The target was cytidine deaminase from Pirellulaceae.

Target sequence: MHSSITDKGLSQLFQAATDLVARRLPTGEAVAAAILTQSHQIYTGIWIDAALDAAALCAETGPICEAHRTNEVVLASVCVMRESTNGDIQVVPACGICQERLSYWGMDLVVGIPGTKIDGVCDFLPLSALRPHYWRDVLPKKLQ

Starting minibinder sequence: RPDRPPRLRPVEPSAVIIARDADGNYATAQLYRDIDTGEDWVITRRFDADGGIVEITVEPIPQ

Here is the predicted structure of the unmutated complex.
């Protein structure tokens, strides 16, 4: 299978996340994510909140698990939020937990950040640009 | 099976820069292997000078 992903494909990815917000979370605070794989599959998810923040699940969690279950390579991820019912959609960079999970597919995987290139609101950068310094990089070679 | 997504694992732990132009745009490549068929694949990513992604391609390497 051959594929090429450009601004159009990344726009479709961003729109999948925003469409999910509109469909599932029409009111209040909303967080959703979308992940694009090498076969052009898009998996989406919604954040699962919890009383203890440590038990909350990032919106990326479901799509990450789904891509892994289907044995696909994740090429791109985007997370969006809306703070309130009539608020604007905002792109939210992956948090440290999701950055760790996404790094399973390498550091050149691209992640959505606030920007202007995609639909006027989103840019995509490699994961290495979000996490240029990593704690395991200083461990002895035998632990790397 | 050519009609299913390949199960790819990296052959090298990290991508390498394969091109850079005078404006600072660059490209990387990372070699993968289909663990079922042994076929090699390359994922190529083209970035602009600010690190923004321009294009990602996924293609098998001819045998």
């Amino acid at each position: 299978m051959h594929s090429s992903i450009t601004d159009k494909g990344l726009s479709q990815l961003f729109q999948a996340a925003t469409d999910l917000v509109a469909r599932r979370l029409p009111t209040g605070e909303a967080v959703a994510a979308a992940i694009l794989t090498q076969s052009h599959q898009i998996y989406t998810g919604i954040w699962i909140d919890a009383a203890l923040d440590a038990a909350a699940l990032c919106a990326e969690t479901g799509p990450i698990c789904e891509a892994h279950r289907t044995n696909e390579v994740v090429l791109a991820s985007v997370c969006v939020m809306r703070e309130s019912t009539n608020g604007d959609i905002q792109v939210v960079p992956a948090c440290g937990i999701c950055q760790e999970r996404l790094s399973y597919w390498g550091m050149d995987l691209v992640v959505g950040i606030p920007g202007t290139k995609i639909d006027g609101v989103c840019d995509f950068l490699p994961l290495s640009a979000l996490r240029p310094h990593y704690w395991r990089d200083v461990l002895p070679k035998k632990l790397q | 099976r050519p009609d299913r997504p390949p199960r790819l694992r990296p052959v090298e732990p990290s991508a390498v820069i394969i091109a850079r132009d005078a404006d600072g745009n660059y490209a990387t490549a990372q070699l993968y292997r289909d663990i079922d068929t042994g076929e090699d694949w390359v994922i190529t990513r083209r970035f602009d000078a600010d690190g923004g992604i321009v294009e990602i391609t996924v293609e098998p390497i001819p045998q």

All structures and effects on binding described here were computed, and are plausible estimates rather than measurements.

## Round 1: Positions 5 and 55

Swapping binder Pro5 to Gln, in a loop, and Glu55 to Pro, in the fifth strand, loosened the predicted grip on the target. Neither this variant nor the starting design could be placed reliably on the target, so contacts offered no explanation. The starting design remained the template, the best design so far and the basis for further swaps.

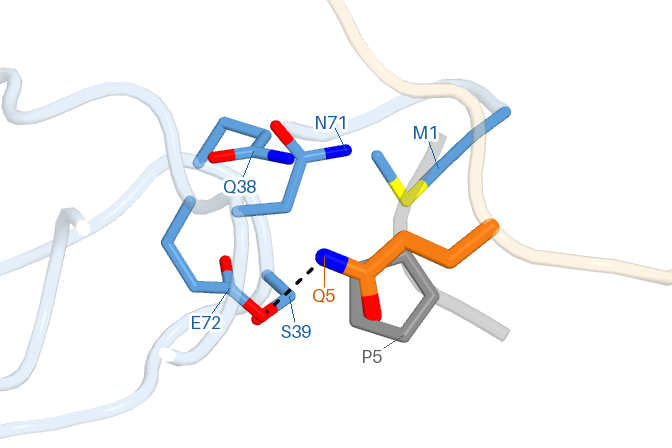
Pro5 to Gln near target Gln38, Ser39 and Asn71, with the old side chain in gray, the new one in orange and target residues in blue. Each close-up shows one of several predicted models, with close polar atoms joined by dashes; a bond that most other predictions lack is treated as absent in the text.

## Round 2: Positions 9 and 48

Had binder Arg9 to Met, in the first strand, and Asp48 to Pro, in a loop, been adopted, the target would have been held more weakly, according to the prediction. The binding mode was still unresolved, leaving the cause unknown, and both swaps were dropped.

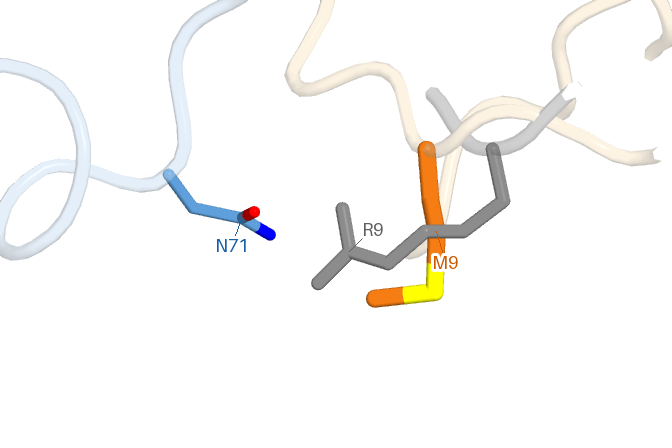
Arg9 to Met near target Asn71.

## Round 3: Positions 41 and 58

With binder Trp41 to Tyr and Val58 to Ser in the fourth and fifth strands, the design was predicted to underperform the template. Both swaps reduced nonpolar surface, but without a dependable complex this could not be tied to any contact. Neither was kept.

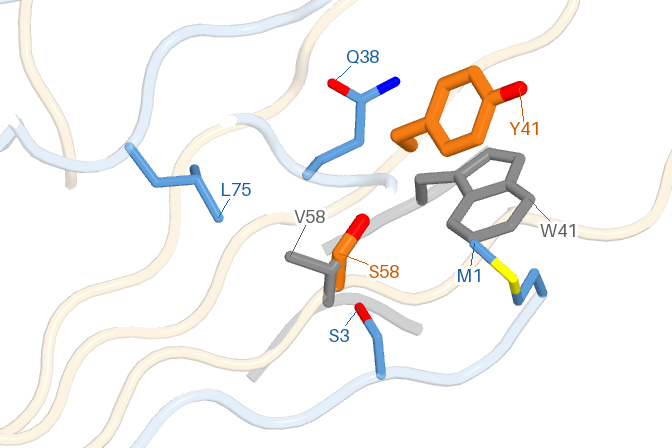
Val58 to Ser and Trp41 to Tyr, with target Met1, Ser3, Gln38 and Leu75.

## Round 4: Positions 52 and 55

With Gly52 to Tyr in a binder loop and Glu55 to Ile in the fifth strand, the design ranked above the template in predicted binding. A well-defined complex emerged for the first time. Tyr52 lay against target Lys117, Asp123 and Leu125, and Ile55 against target Ser4 and Thr6. An aromatic ring supplies packing surface that glycine lacks, and isoleucine suits a strand, so either could have helped. The pair became part of the template.

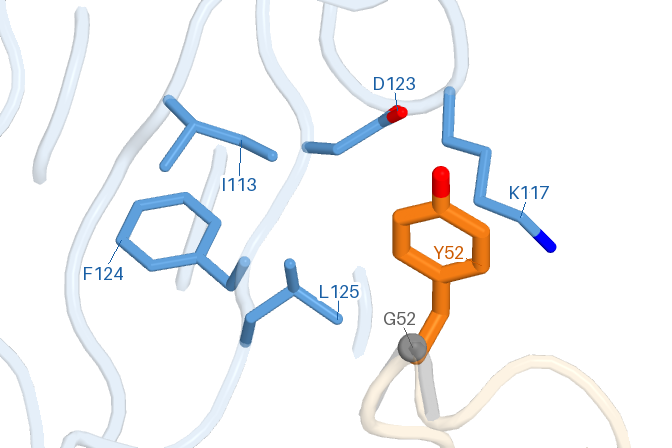
Gly52 to Tyr beside target Lys117, Asp123 and Leu125.

## Round 5: Positions 32 and 52

In the modelled complex, the variant carrying binder Tyr32 to His, in the third strand, and Tyr52 to Arg bound about as favorably as the template. Arg52 gave up the contact with target Lys117, but still rested on Asp123 and Leu125 and formed a salt bridge with Asp123. His32 only grazed target Val73, against which tyrosine had packed, and binder Pro60 lost touch with target Met1. The new charge pairing may have offset the lost packing. The template was unchanged.

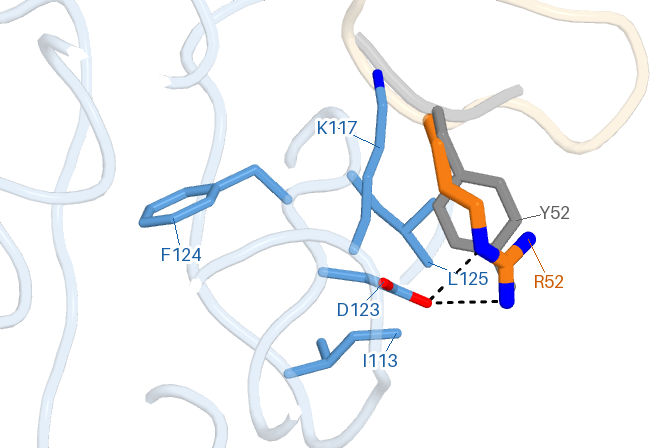
Tyr52 to Arg beside target Lys117, Asp123 and Leu125.

## Round 6: Positions 30 and 52

Binder Gln30 to Arg, in the third strand, combined with Tyr52 to Arg, was a winner for predicted binding by a wide margin. Arg52 again paired with target Asp123. Gln30 had made no lasting contact, and Arg30 merely brushed target Trp105 and Gly106. Elsewhere, however, binder Arg45 gained a salt bridge with target Asp108, and binder Phe47 settled against target Val110.

Compared with round 5, this variant both retained Tyr32 and introduced Arg30, so the gain could not be assigned to a single swap. Both arginines were carried forward.

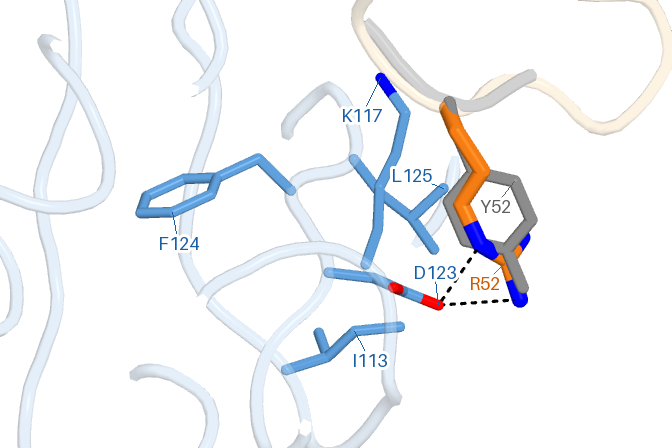
Tyr52 to Arg with target Asp123, Phe124 and Leu125.

## Round 7: Position 51

Swapping binder Gly51 to Gln, in the loop next to Arg52, sharply loosened the predicted grip. Glycine had only skimmed target Phe124, Leu125 and Pro126, yet with glutamine the complex could no longer be modelled with confidence. The long side chain may have been hard to accommodate in this loop, and the swap was rejected.

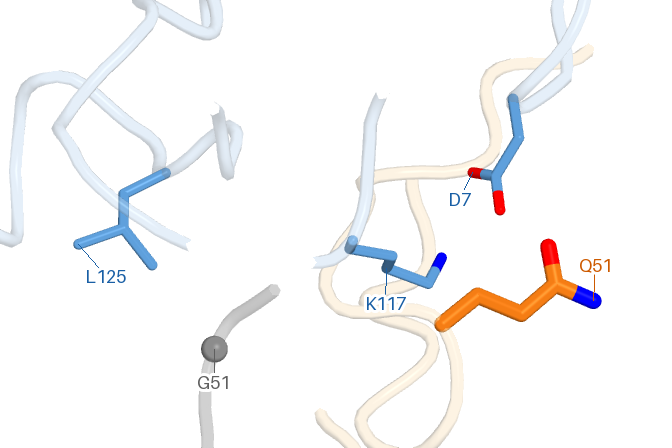
Gly51 to Gln, laid onto the earlier design's pose, with target Asp7, Lys117 and Leu125.

## Round 8: Positions 41 and 58

With binder Trp41 to Tyr and Val58 to Ser applied to the current template, the target was expected to be held far more weakly. This time the original contacts were visible. Trp41 had rested on target Met1, while Val58 had packed against target Gln38 and formed a backbone hydrogen bond with Ser3 in the target's N-terminal strand. The variant had no reliable placement, suggesting that nonpolar bulk at one or both positions supported the interface. It was discarded.

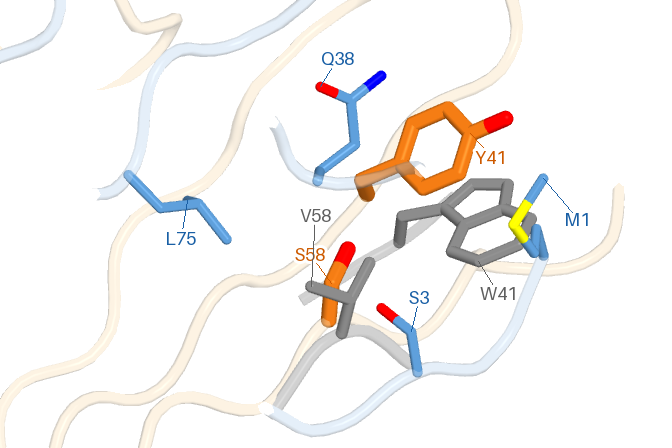
Val58 to Ser and Trp41 to Tyr near target Met1, Ser3, Gln38 and Leu75.

## Round 9: Position 30

With binder Arg30 to Tyr in place, the design fell far short of the template in predicted binding. Tyrosine packed against target Asp108 and hydrogen-bonded to it, whereas arginine had made only glancing contact with Trp105 and Gly106, so the direct contacts did not explain the loss. A positive charge near this acidic target loop may have mattered more than close packing. Arg30 was retained.

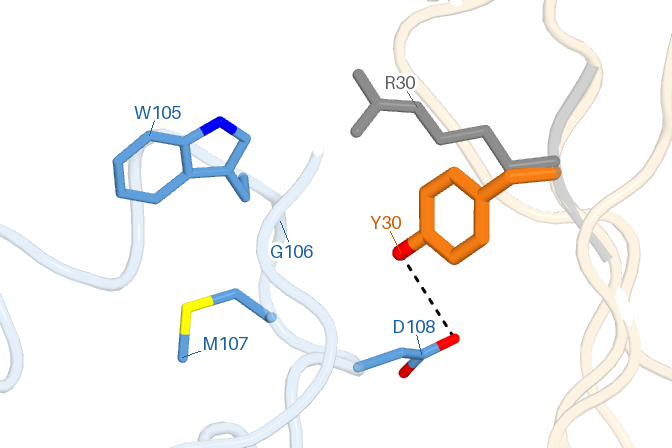
Arg30 to Tyr beside target Trp105, Gly106 and Asp108.

## Round 10: Positions 52 and 58

With binder Arg52 to Phe and Val58 to Ala, the design was predicted to rank far below the template. Phe52 covered target Lys117, Asp123 and Leu125 but could not form the salt bridge. Ala58 kept the backbone bond to target Ser3 but no longer reached Gln38. Binder Ile53 also lost its backbone hydrogen bond to target Lys117, and binder Ile56 its packing on target Ile5. A new contact between binder Thr57 and target Ser4 apparently did not compensate, and neither swap was kept.

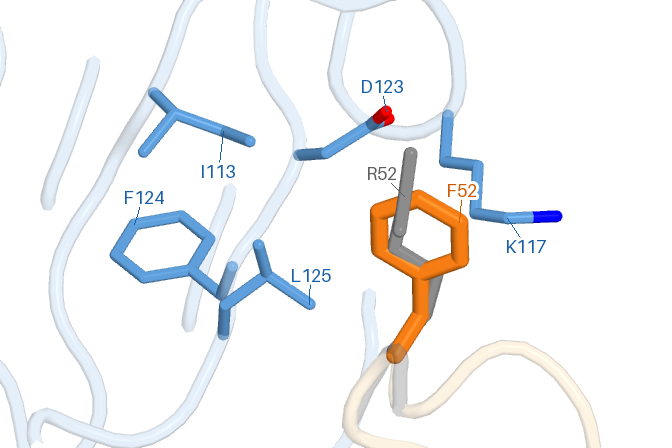
Arg52 to Phe with target Lys117, Asp123 and Leu125.

## Round 11: Positions 52 and 59

In the modelled complex, the variant with binder Arg52 to Gly and Glu59 to Arg, in the fifth strand, bound far less favorably than the template. Position 59 packed on target His2 with either side chain. Gly52, by contrast, lost the salt bridge and hardly met target Phe124 and Leu125, and the bond from binder Ile53 to target Lys117 again disappeared. Position 52 was the likelier cause, though the charge reversal at 59 could have contributed. The template stood.

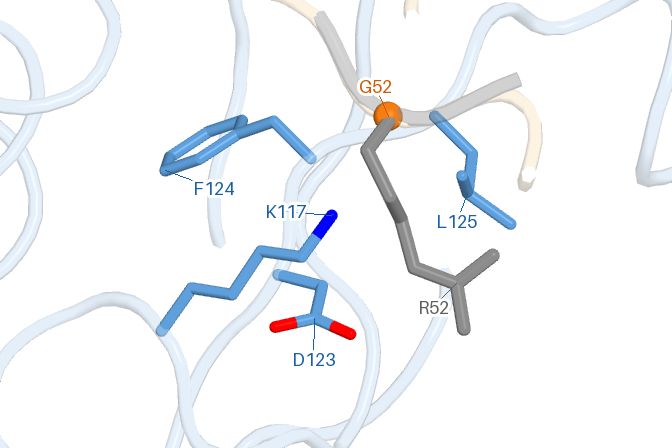
Arg52 to Gly near target Asp123, Phe124 and Leu125.

## Round 12: Position 51

Binder Gly51 to Val was a setback for predicted binding. Valine turned a marginal contact into packing on target Pro126. Binder Val54 gained a backbone hydrogen bond with target Asp7, and binder Thr57 met target Ser4, but binder Ile53 lost its bond to target Lys117. The branched side chain may have shifted the loop at a cost greater than these gains. The swap was not adopted.

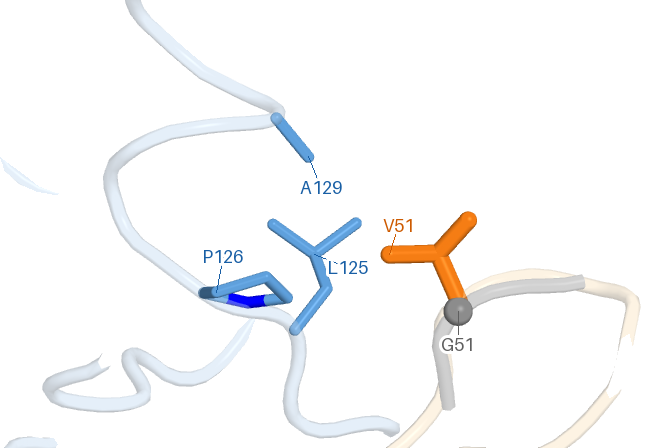
Gly51 to Val beside target Leu125, Pro126 and Ala129.

## Round 13: Positions 45 and 58

Swapping binder Arg45 to Met, in the fourth strand, and Val58 to Leu greatly loosened the predicted grip. Met45 packed against target Leu75, Asp108 and Leu109, but gave up arginine's salt bridge with Asp108 and its hydrogen bond to that residue's backbone. Leu58 preserved valine's contacts with target Ser3 and Gln38, and binder Arg30 gained a hydrogen bond to the backbone of target Trp105. Either the lost polar contacts or leucine's different shape could have been responsible. The pair was dropped.

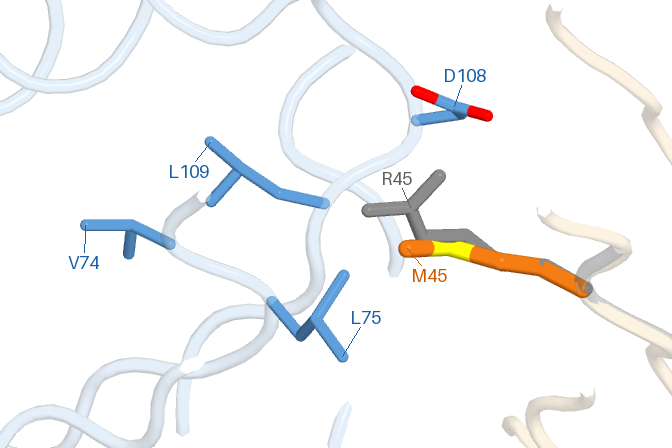
Arg45 to Met with target Leu75, Asp108 and Leu109.

## Round 14: Positions 51 and 58

With binder Gly51 to Asp and Val58 to Ile, the target was expected to be held more tightly. Asp51 reached Ala129 in a target helix, while Ile58 maintained the contacts with target Ser3 and Gln38. Binder Ile56 lost its packing on target Ile5.

Aspartate is short and often well tolerated in turns, which might explain why it was accepted where glutamine and valine were not. Isoleucine adds bulk while keeping valine's strand-favoring branch at the β-carbon. Their contributions could not be separated, and both entered the template.

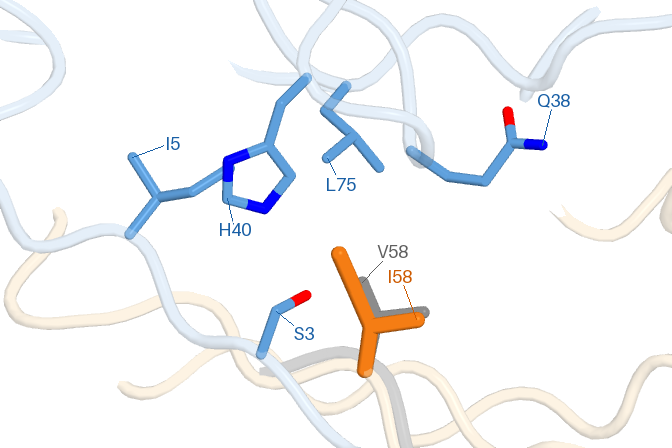
Val58 to Ile among target Ser3, Ile5, Gln38 and Leu75.

## Round 15: Positions 8 and 58

With binder Leu8 to Thr, in the first strand, and Ile58 to Thr, the design underperformed the template in predicted binding. Thr58 retained the contacts with target Ser3 and Gln38. Residue 8, however, left Gln38 to hydrogen-bond with target Asn71 and pack on Val73.

The binder's ends also rearranged: Pro5, Pro6 and Pro60 lost their respective contacts with target Ser39, Gln38 and His2. Binder Pro10 gained packing on target Trp105, and binder Arg30 gained packing on target Gly106 and a salt bridge with Asp108. The exchange seemed unfavorable overall, and the template was kept.

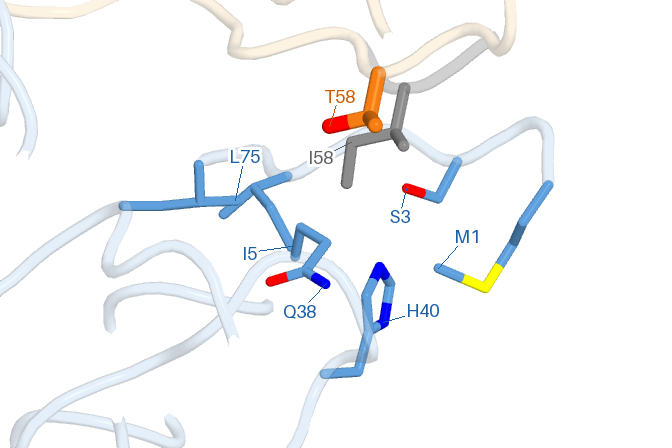
Ile58 to Thr near target Ser3, Ile5, Gln38 and Leu75.

## Round 16: Position 45

With binder Arg45 to Met alone, the design ranked above the template in predicted binding. Methionine still packed on target Asp108, and although the salt bridge and hydrogen bond from position 45 were lost, binder Arg30 took over the charge pairing. Binder Ile56 also regained its packing on target Ile5. Asp108 therefore appeared to be well served by a positive partner at position 30 instead.

This result cast suspicion on Leu58 in round 13, although that variant had also lacked Asp51 and the replacement salt bridge. Met45 was adopted.

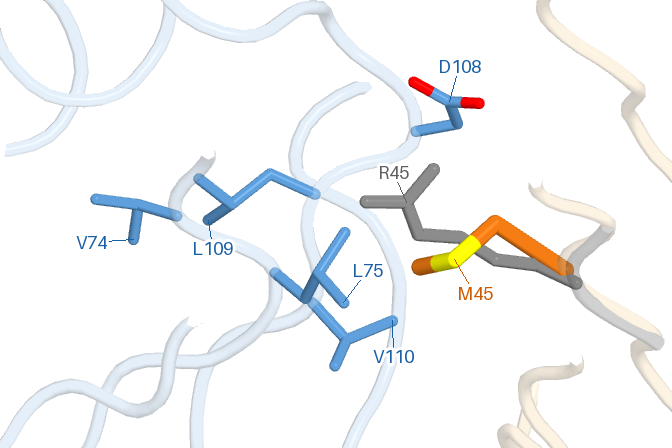
Arg45 to Met beside target Leu75, Asp108, Leu109 and Val110.

## The final design

Round 16 gave the best design overall, with a confidently modelled interface and far better predicted binding than the start. It differed from the starting sequence by Gln30 to Arg, Arg45 to Met, Gly51 to Asp, Gly52 to Arg, Glu55 to Ile and Val58 to Ile.

Final sequence: RPDRPPRLRPVEPSAVIIARDADGNYATARLYRDIDTGEDWVITMRFDADDRIVIITIEPIPQ

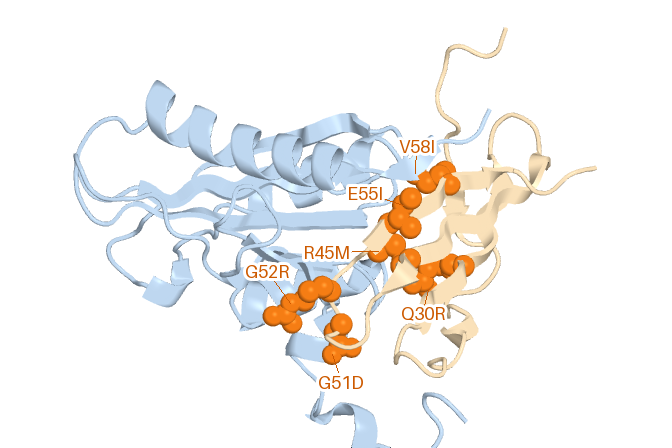
The final complex, with the target in pale blue, the binder in pale orange and side chains that differ from the start as orange spheres.

## What the target favored

The predictions favored a binder strand running along the target's N-terminal strand, with backbone hydrogen bonds from binder Ile56 and Ile58 to target Ile5 and Ser3. Branched, nonpolar side chains suited this edge, including Ile55 against target Ser4 and Thr6. Variants with Ser, Ala, Thr or Leu at binder position 58 all fared worse, though each carried a second swap.

Two target aspartates favored positive partners: Asp123 paired with binder Arg52, and Asp108 with binder Arg30, with Met45 packing alongside. Binder Ile53 anchored the loop through backbone bonds to target Lys117 and Phe124. Nonpolar packing completed the interface, with binder Phe47 and Ile53 on target Val110, Ile43 on target Leu75, Tyr32 on target Val73 and Trp41 on target Met1.

The clearest swaps to avoid were Tyr at binder position 30 and Gln or Val at position 51, where Gly or Asp was tolerated. The predictions also disfavored variants that removed Arg52 or broke the bond from binder Ile53 to target Lys117, even when they added contacts elsewhere.